Recognition of desulfoferrodoxin by a designed nanobody

The surface of desulfoferrodoxin that this nanobody covers is a patchwork of strands and loops, where cysteines, histidines and polar groups lie beside nonpolar side chains.

Target sequence: MKFYICNHCGNIIAYVKSSGVPVVCCGEKMQELVPNTTDAAVEKHVPVIQIDGAKVTVTVGSAEHPMIPEHYIQWIALATRQGNQRKELEAGQKPQAEFMLCEGDEVEAAYAYCNLHGLWKAEP

Starting binder: QVQLQESGGGLVQAGGSLRLSCAASGNISGISHVGWYRQAPGKEREFVAGILFVKIDYADSVKGRFTISRDNAKNTVYLQMNSLKPEDTAVYYCAAIKVQYGTIYWGQGTQVTVSS

Folding the sequences together gives this model.
Amino acid sequence: MKFYICNHCGNIIAYVKSSGVPVVCCGEKMQELVPNTTDAAVEKHVPVIQIDGAKVTVTVGSAEHPMIPEHYIQWIALATRQGNQRKELEAGQKPQAEFMLCEGDEVEAAYAYCNLHGLWKAEP
Amino acid sequence: QVQLQESGGGLVQAGGSLRLSCAASGNISGISHVGWYRQAPGKEREFVAGILFVKIDYADSVKGRFTISRDNAKNTVYLQMNSLKPEDTAVYYCAAIKVQYGTIYWGQGTQVTVSS
């Protein structure tokens, strides 16, 4: 699963279907959010995936990430074999999201987006 | 690499004003956020003000007293600090962020001292 950002306005997209033609935002091609590329504290950013039957809990991270307006996890996405889900968070909330899997589905990756430190990814 | 150079710090009496400047140079393409943090002796570095994409944000403690602005032609960010208080005494750091890569660049800091 890939995400793209405009560095001018902060719009973030993921393609439902990609044709290979770039999306332009604010006069420039949108840029791929590259996961796990920063020297920021890994223990606060890499998602922790907990699977209990059909329930998947994603917490960011093994040491809890700040959730203040200037520095917080804005959303968590779950990529699975059958599709994907995304949950938005607000400052002041726990940096965590819960997801339910359909029968026969499997977790492939979890993603978390920090408004300062970019995209982070973990695999089960 | 991005290089950040702060200037404009100094000693000022309570109620006074200072204007900080931060000039950015190097590979500045792709900077998404610019801002100011501060660190008082014995305390952790804290957010003061930032321009995050197109949104301006301030720490509660400085709202109404501090104004962040930028001049894109000069690649310079400013912090206008009015109605200064002794608790504003700190080293002020300029920061630039490429959120696409999660990279933060820091300046060396400039001292602001507010005397009563």

All structures and outcomes here are computed predictions, not laboratory measurements. Numbering is sequential along each chain and follows no antibody scheme.

At the start, binder F53 in the CDR2 loop lies against target I5 and N7 through G10. In CDR3, I97 and V99 meet target L116, while positions 100 to 102 supply hydrogen bonds. Framework F47 rests on target E70. Every mutation is in the binder and is made on the working design, the best so far.

(1) The variant under evaluation is V54G/G102A. V54 grazes target H8 and C9, and the G102 backbone hydrogen-bonds to target T38. Predicted binding is looser than that of the starting design, which is kept. No reliable bound structure emerges, so contacts cannot explain the loss.

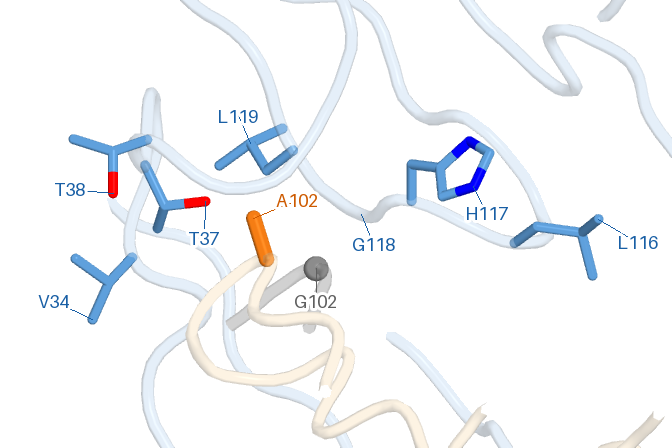
G102A near target T37, T38 and H117, with the old side chain gray, the new one orange and target residues blue. Here and below, any dashes link polar atoms that lie close in one sampled model; the description keeps to bonds found in a majority of the models.

(2) Consider V54R/Q100A. V54 skims target H8 and C9, while Q100 touches target Q31 and hydrogen-bonds to N7 and the E32 backbone. The pair greatly helps predicted binding and becomes the working design. R54 only brushes the target, and A100 keeps just the Q31 contact. However, binder S32 now meets target N7, and binder Y101 hydrogen-bonds to Q31. The smaller alanine may let these neighbours settle, though neither mutation is tested alone.

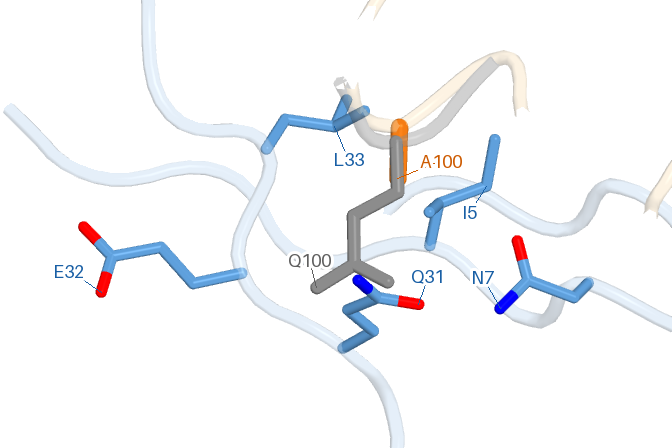
Q100A near target N7, Q31 and E32.

(3) G30K/G102A replaces glycines that lightly touch the target, one at N7 and the other around T38 and H117. Given these mutations, expected binding is greatly diminished. The binder cannot be placed reliably, and either new side chain could be responsible.

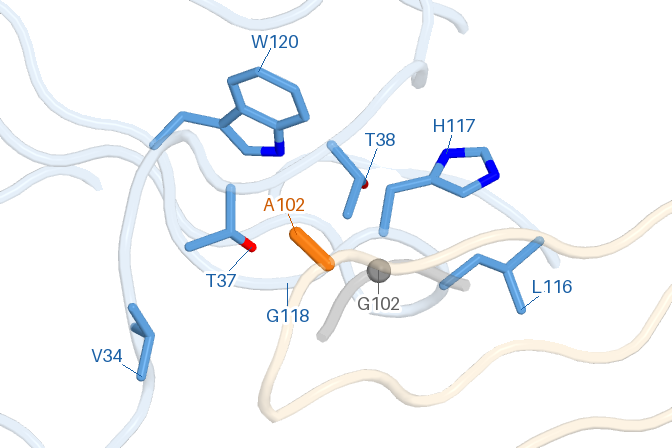
G102A near target T37, T38 and W120.

(4) In A100Q/T103S, the alanine being replaced touches target Q31, and the threonine has no lasting contact. Predicted affinity stands below that of the working design. Q100 hydrogen-bonds to target N7, E32 and V34, but binder S32 leaves N7, binder V99 leaves target L116, and binder Y101 loses its bond to Q31. Glutamine's bonds may cost more than they return.

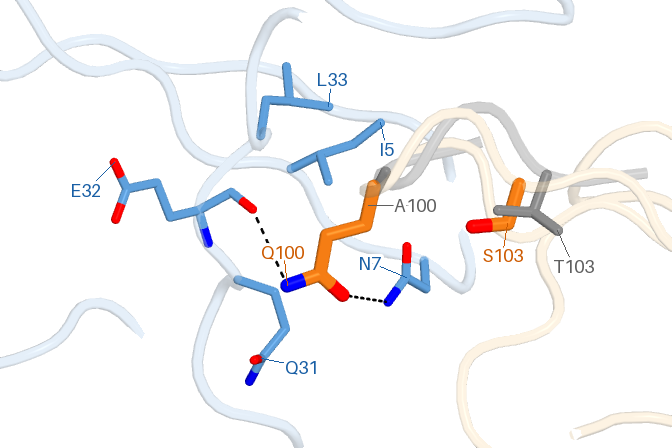
A100Q/T103S with target N7, Q31 and E32.

(5) Y101M/G102N replaces a tyrosine hydrogen-bonded to target Q31 and a glycine loosely adjoining target T37 and H117. For this variant, predicted affinity stays level, and the working design is retained. M101 loses Q31 but keeps a backbone bond to T37, while N102 hydrogen-bonds to target N36, T37, H117 and L119. These added bonds may only repay the cost of displacing water.

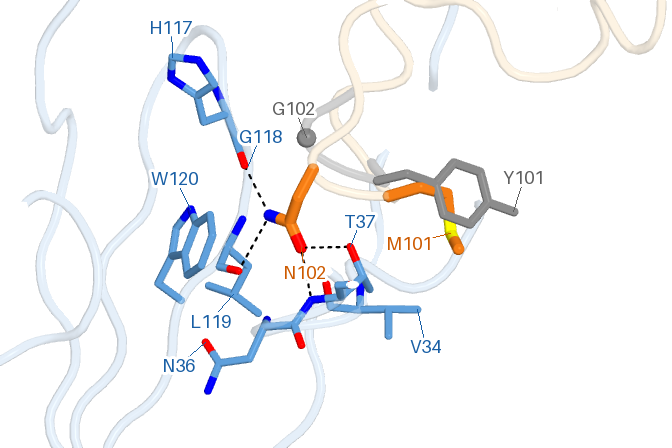
Y101M/G102N near target N36, T37, H117 and L119.

(6) Under evaluation next is F53K/Y101V, which replaces the ring covering target I5 and N7 through G10, along with the tyrosine at target Q31. The result is a far looser predicted binder with no dependable placement. Flexible, charged lysine plausibly substitutes poorly for a flat ring, although its effect is not isolated.

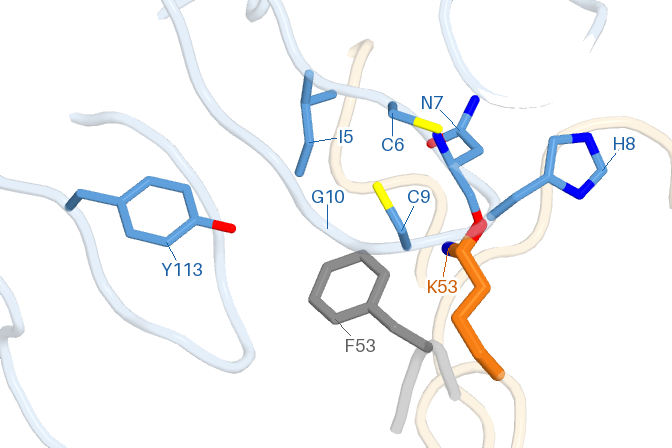
F53K near target I5 through G10.

(7) Take Y101T alone, where the tyrosine both leans on and hydrogen-bonds to target Q31. Predicted binding is essentially unchanged, and tyrosine stays. T101 gives up Q31 but preserves the backbone bond to target T37, suggesting that the ring is dispensable.

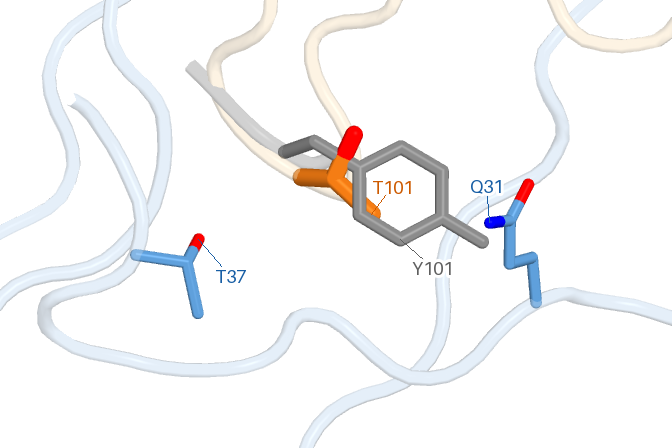
Y101T with target Q31 and T37.

(8) F53H/G102Y alters the ring over target N7 through G10 and the glycine skirting target T37 and H117. Given this pair, much weaker binding is expected. No trustworthy complex is obtained. Histidine may be too polar for its patch, or tyrosine too bulky for its own.

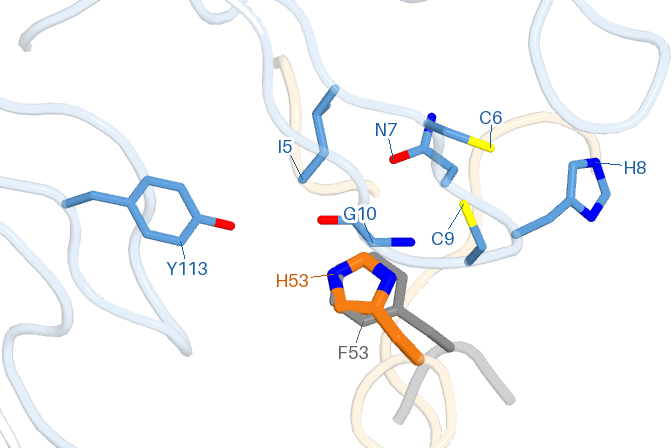
F53H near target N7, H8, C9 and G10.

(9) Y101K puts a positive charge in place of the tyrosine at target Q31. Computed affinity stands about level with that of the working design, which remains. Again the backbone bond to target T37 survives, and it probably matters more than the side chain.

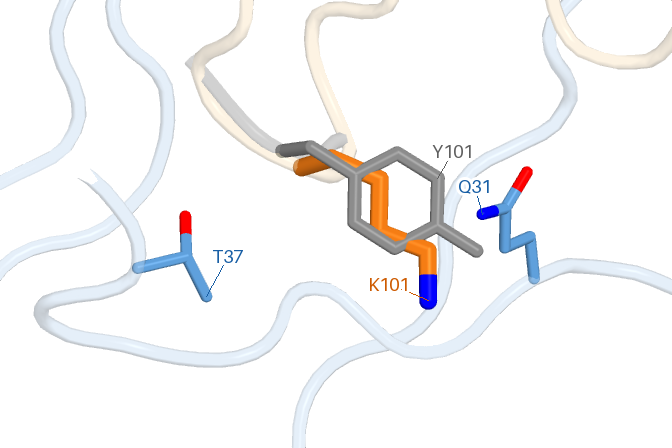
Y101K with target Q31 and T37.

(10) D57N/I104D changes an aspartate with no persistent contact and an isoleucine resting on target H117. For this variant, predicted affinity rises, and both mutations are carried forward. N57 meets target E70, and D104 hydrogen-bonds to H117. Binder H33 and L52 gain packing against target L116, although H33 loses its bond to target N115. Removing a negative charge near E70 and giving H117 a polar partner may both contribute.

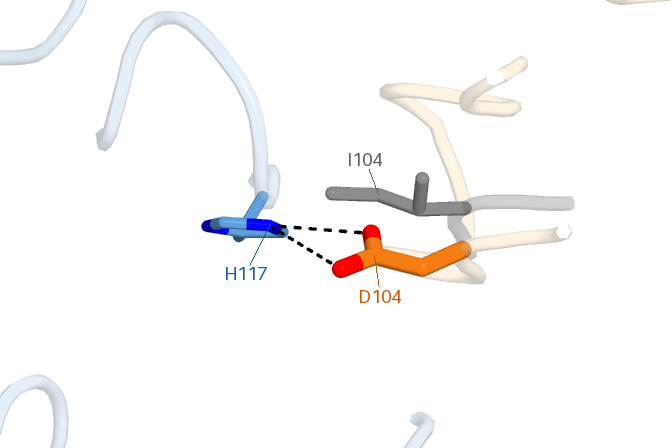
I104D beside target H117.

(11) The mutation now examined is D104T, at the aspartate bonded to target H117. The resulting binder is predicted to be looser than the working design. T104 makes a backbone bond to target D39, but the H117 bond disappears, as does the backbone bond between binder V99 and target G118. A carboxylate appears to be the better partner for this histidine.

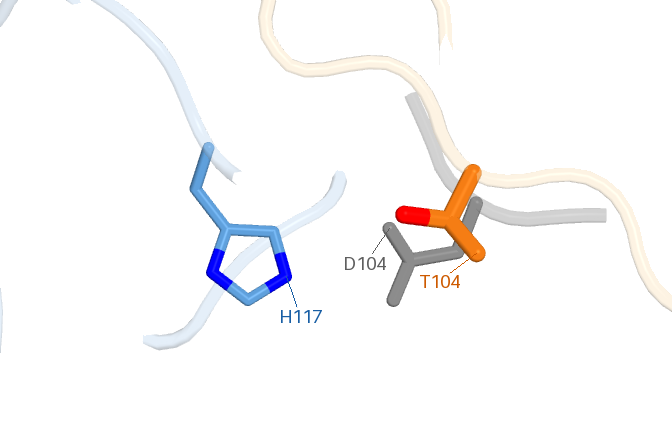
D104T beside target H117.

(12) Consider I97N/Y101L, at residues touching target L116 and Q31, respectively. The pair hurts predicted binding. N97 still touches L116 and bonds to its backbone, but binder L52 loses L116, and L101 loses Q31. Since position 101 tolerates other replacements, the likelier cause is a polar amide in a nonpolar cluster.

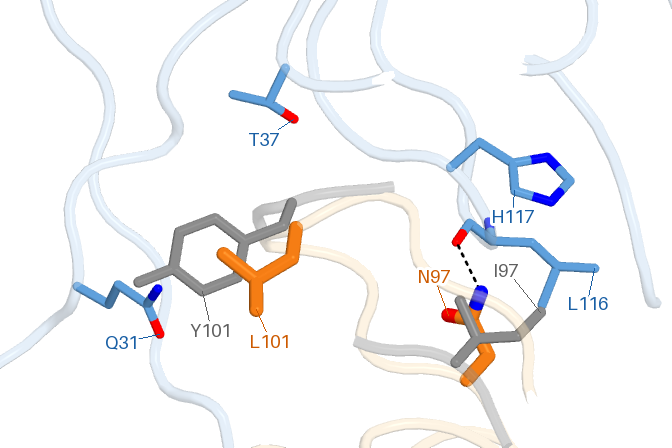
I97N/Y101L with target Q31, T37 and L116.

(13) N57L/G102L replaces the asparagine on target E70 and the glycine grazing target T37, T38 and H117. Given both leucines, expected binding is sharply diminished. L57 keeps E70, and L102 presses against target T37, T38, H117, G118 and W120, yet binder V99 loses its G118 bond. Leucine at 102 may wedge the loop out of position.

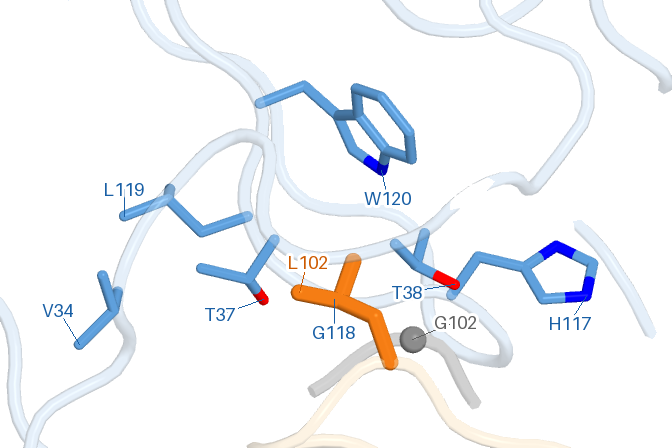
G102L among target T37, T38, G118 and W120.

(14) F53Q/Y101W changes the rings at target N7 through G10 and at target Q31. Modelled affinity stands far below that of the working design. Q53 loses target I5 and N7, while W101 lies against Q31 and V34 of the target. Binder V99 again loses its backbone bond. Losing phenylalanine is the more probable cause, given the tolerance at 101.

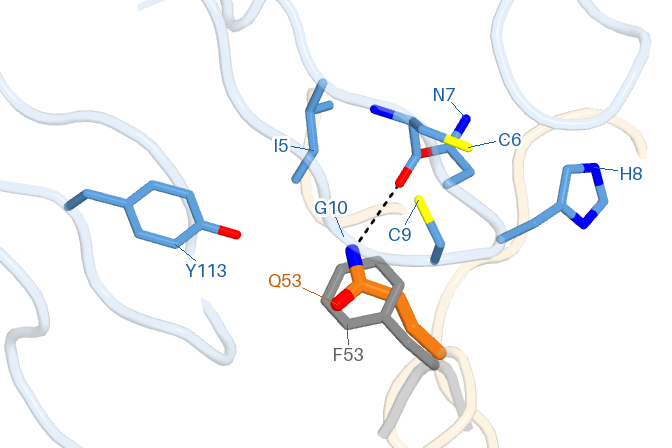
F53Q near target I5 through G10.

(15) Y101T returns on the current working design, again removing the tyrosine bonded to target Q31. Predicted affinity stays level, and the mutation is not adopted. The backbone bond to target T37 persists, which likely explains the tolerance.

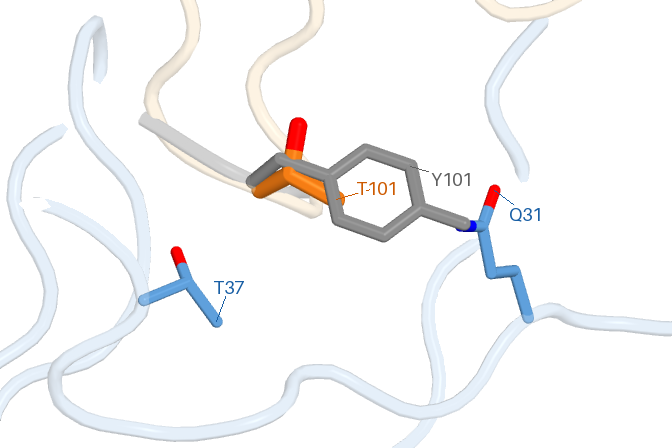
Y101T beside target Q31 and T37.

(16) Next for evaluation is H33Y, at a CDR1 histidine lying against target L116. The result is a tighter predicted binder, which becomes the working design. Y33 touches the same leucine, while binder F53 loses target I5 and binder V99 loses target N115. The contacts do not explain the gain, though a larger ring may cover leucine better.

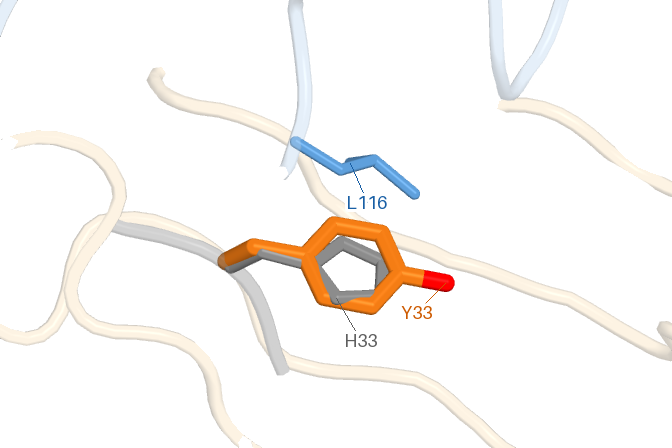
H33Y beside target L116.

(17) Take F53N/I97H, which replaces nonpolar side chains on target N7 through G10 and on target L116. It severely hurts predicted binding, and no credible bound arrangement is found. Making both patches more polar probably undermines their packing.

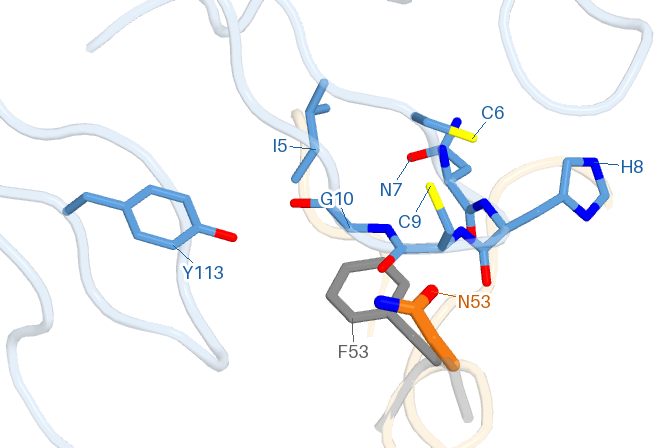
F53N laid onto the earlier design's pose, near target N7 through G10.

(18) F53T/V99A shrinks the same phenylalanine and a valine that touches target Y113 and L116 and pairs backbones with target G118. Given these mutations, expected binding is greatly reduced. The binder's position becomes uncertain, perhaps because smaller side chains leave both patches underfilled.

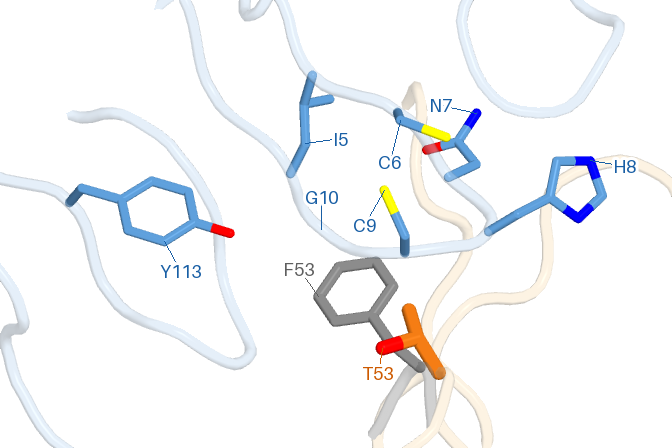
F53T laid onto the earlier design's pose, near target N7 through G10 and Y113.

The best design overall is variant 16, which carries H33Y/V54R/D57N/Q100A/I104D. Its interface is confidently modelled, and it is predicted to bind far better than the start.

Final binder: QVQLQESGGGLVQAGGSLRLSCAASGNISGISYVGWYRQAPGKEREFVAGILFRKINYADSVKGRFTISRDNAKNTVYLQMNSLKPEDTAVYYCAAIKVAYGTDYWGQGTQVTVSS

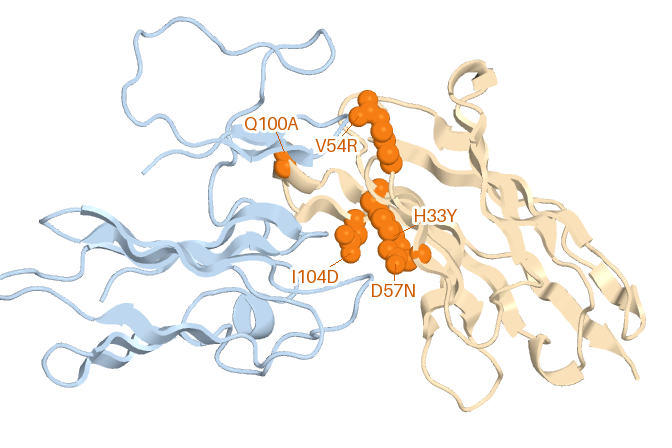
The final complex, with the target pale blue, the binder pale orange and side chains that differ from the start as orange spheres.

The predictions favor two packing anchors on the binder: F53 across target N7 through G10, and an aromatic and aliphatic cluster of Y33, L52, I97 and V99 around target L116. They also favor aspartate at 104, facing target H117. Small alanine at 100, arginine at 54 and neutral asparagine at 57 are supported only by paired mutations. Position 101 accepts varied side chains while its backbone holds target T37.

The predictions argue against replacing F53, making position 97 polar, or putting alanine, leucine or tyrosine at 102, although each was tried only alongside another mutation. Glycine at 102 is the safer choice, with asparagine apparently tolerated. Extra contacts tend not to help predicted binding when they disturb those already in place.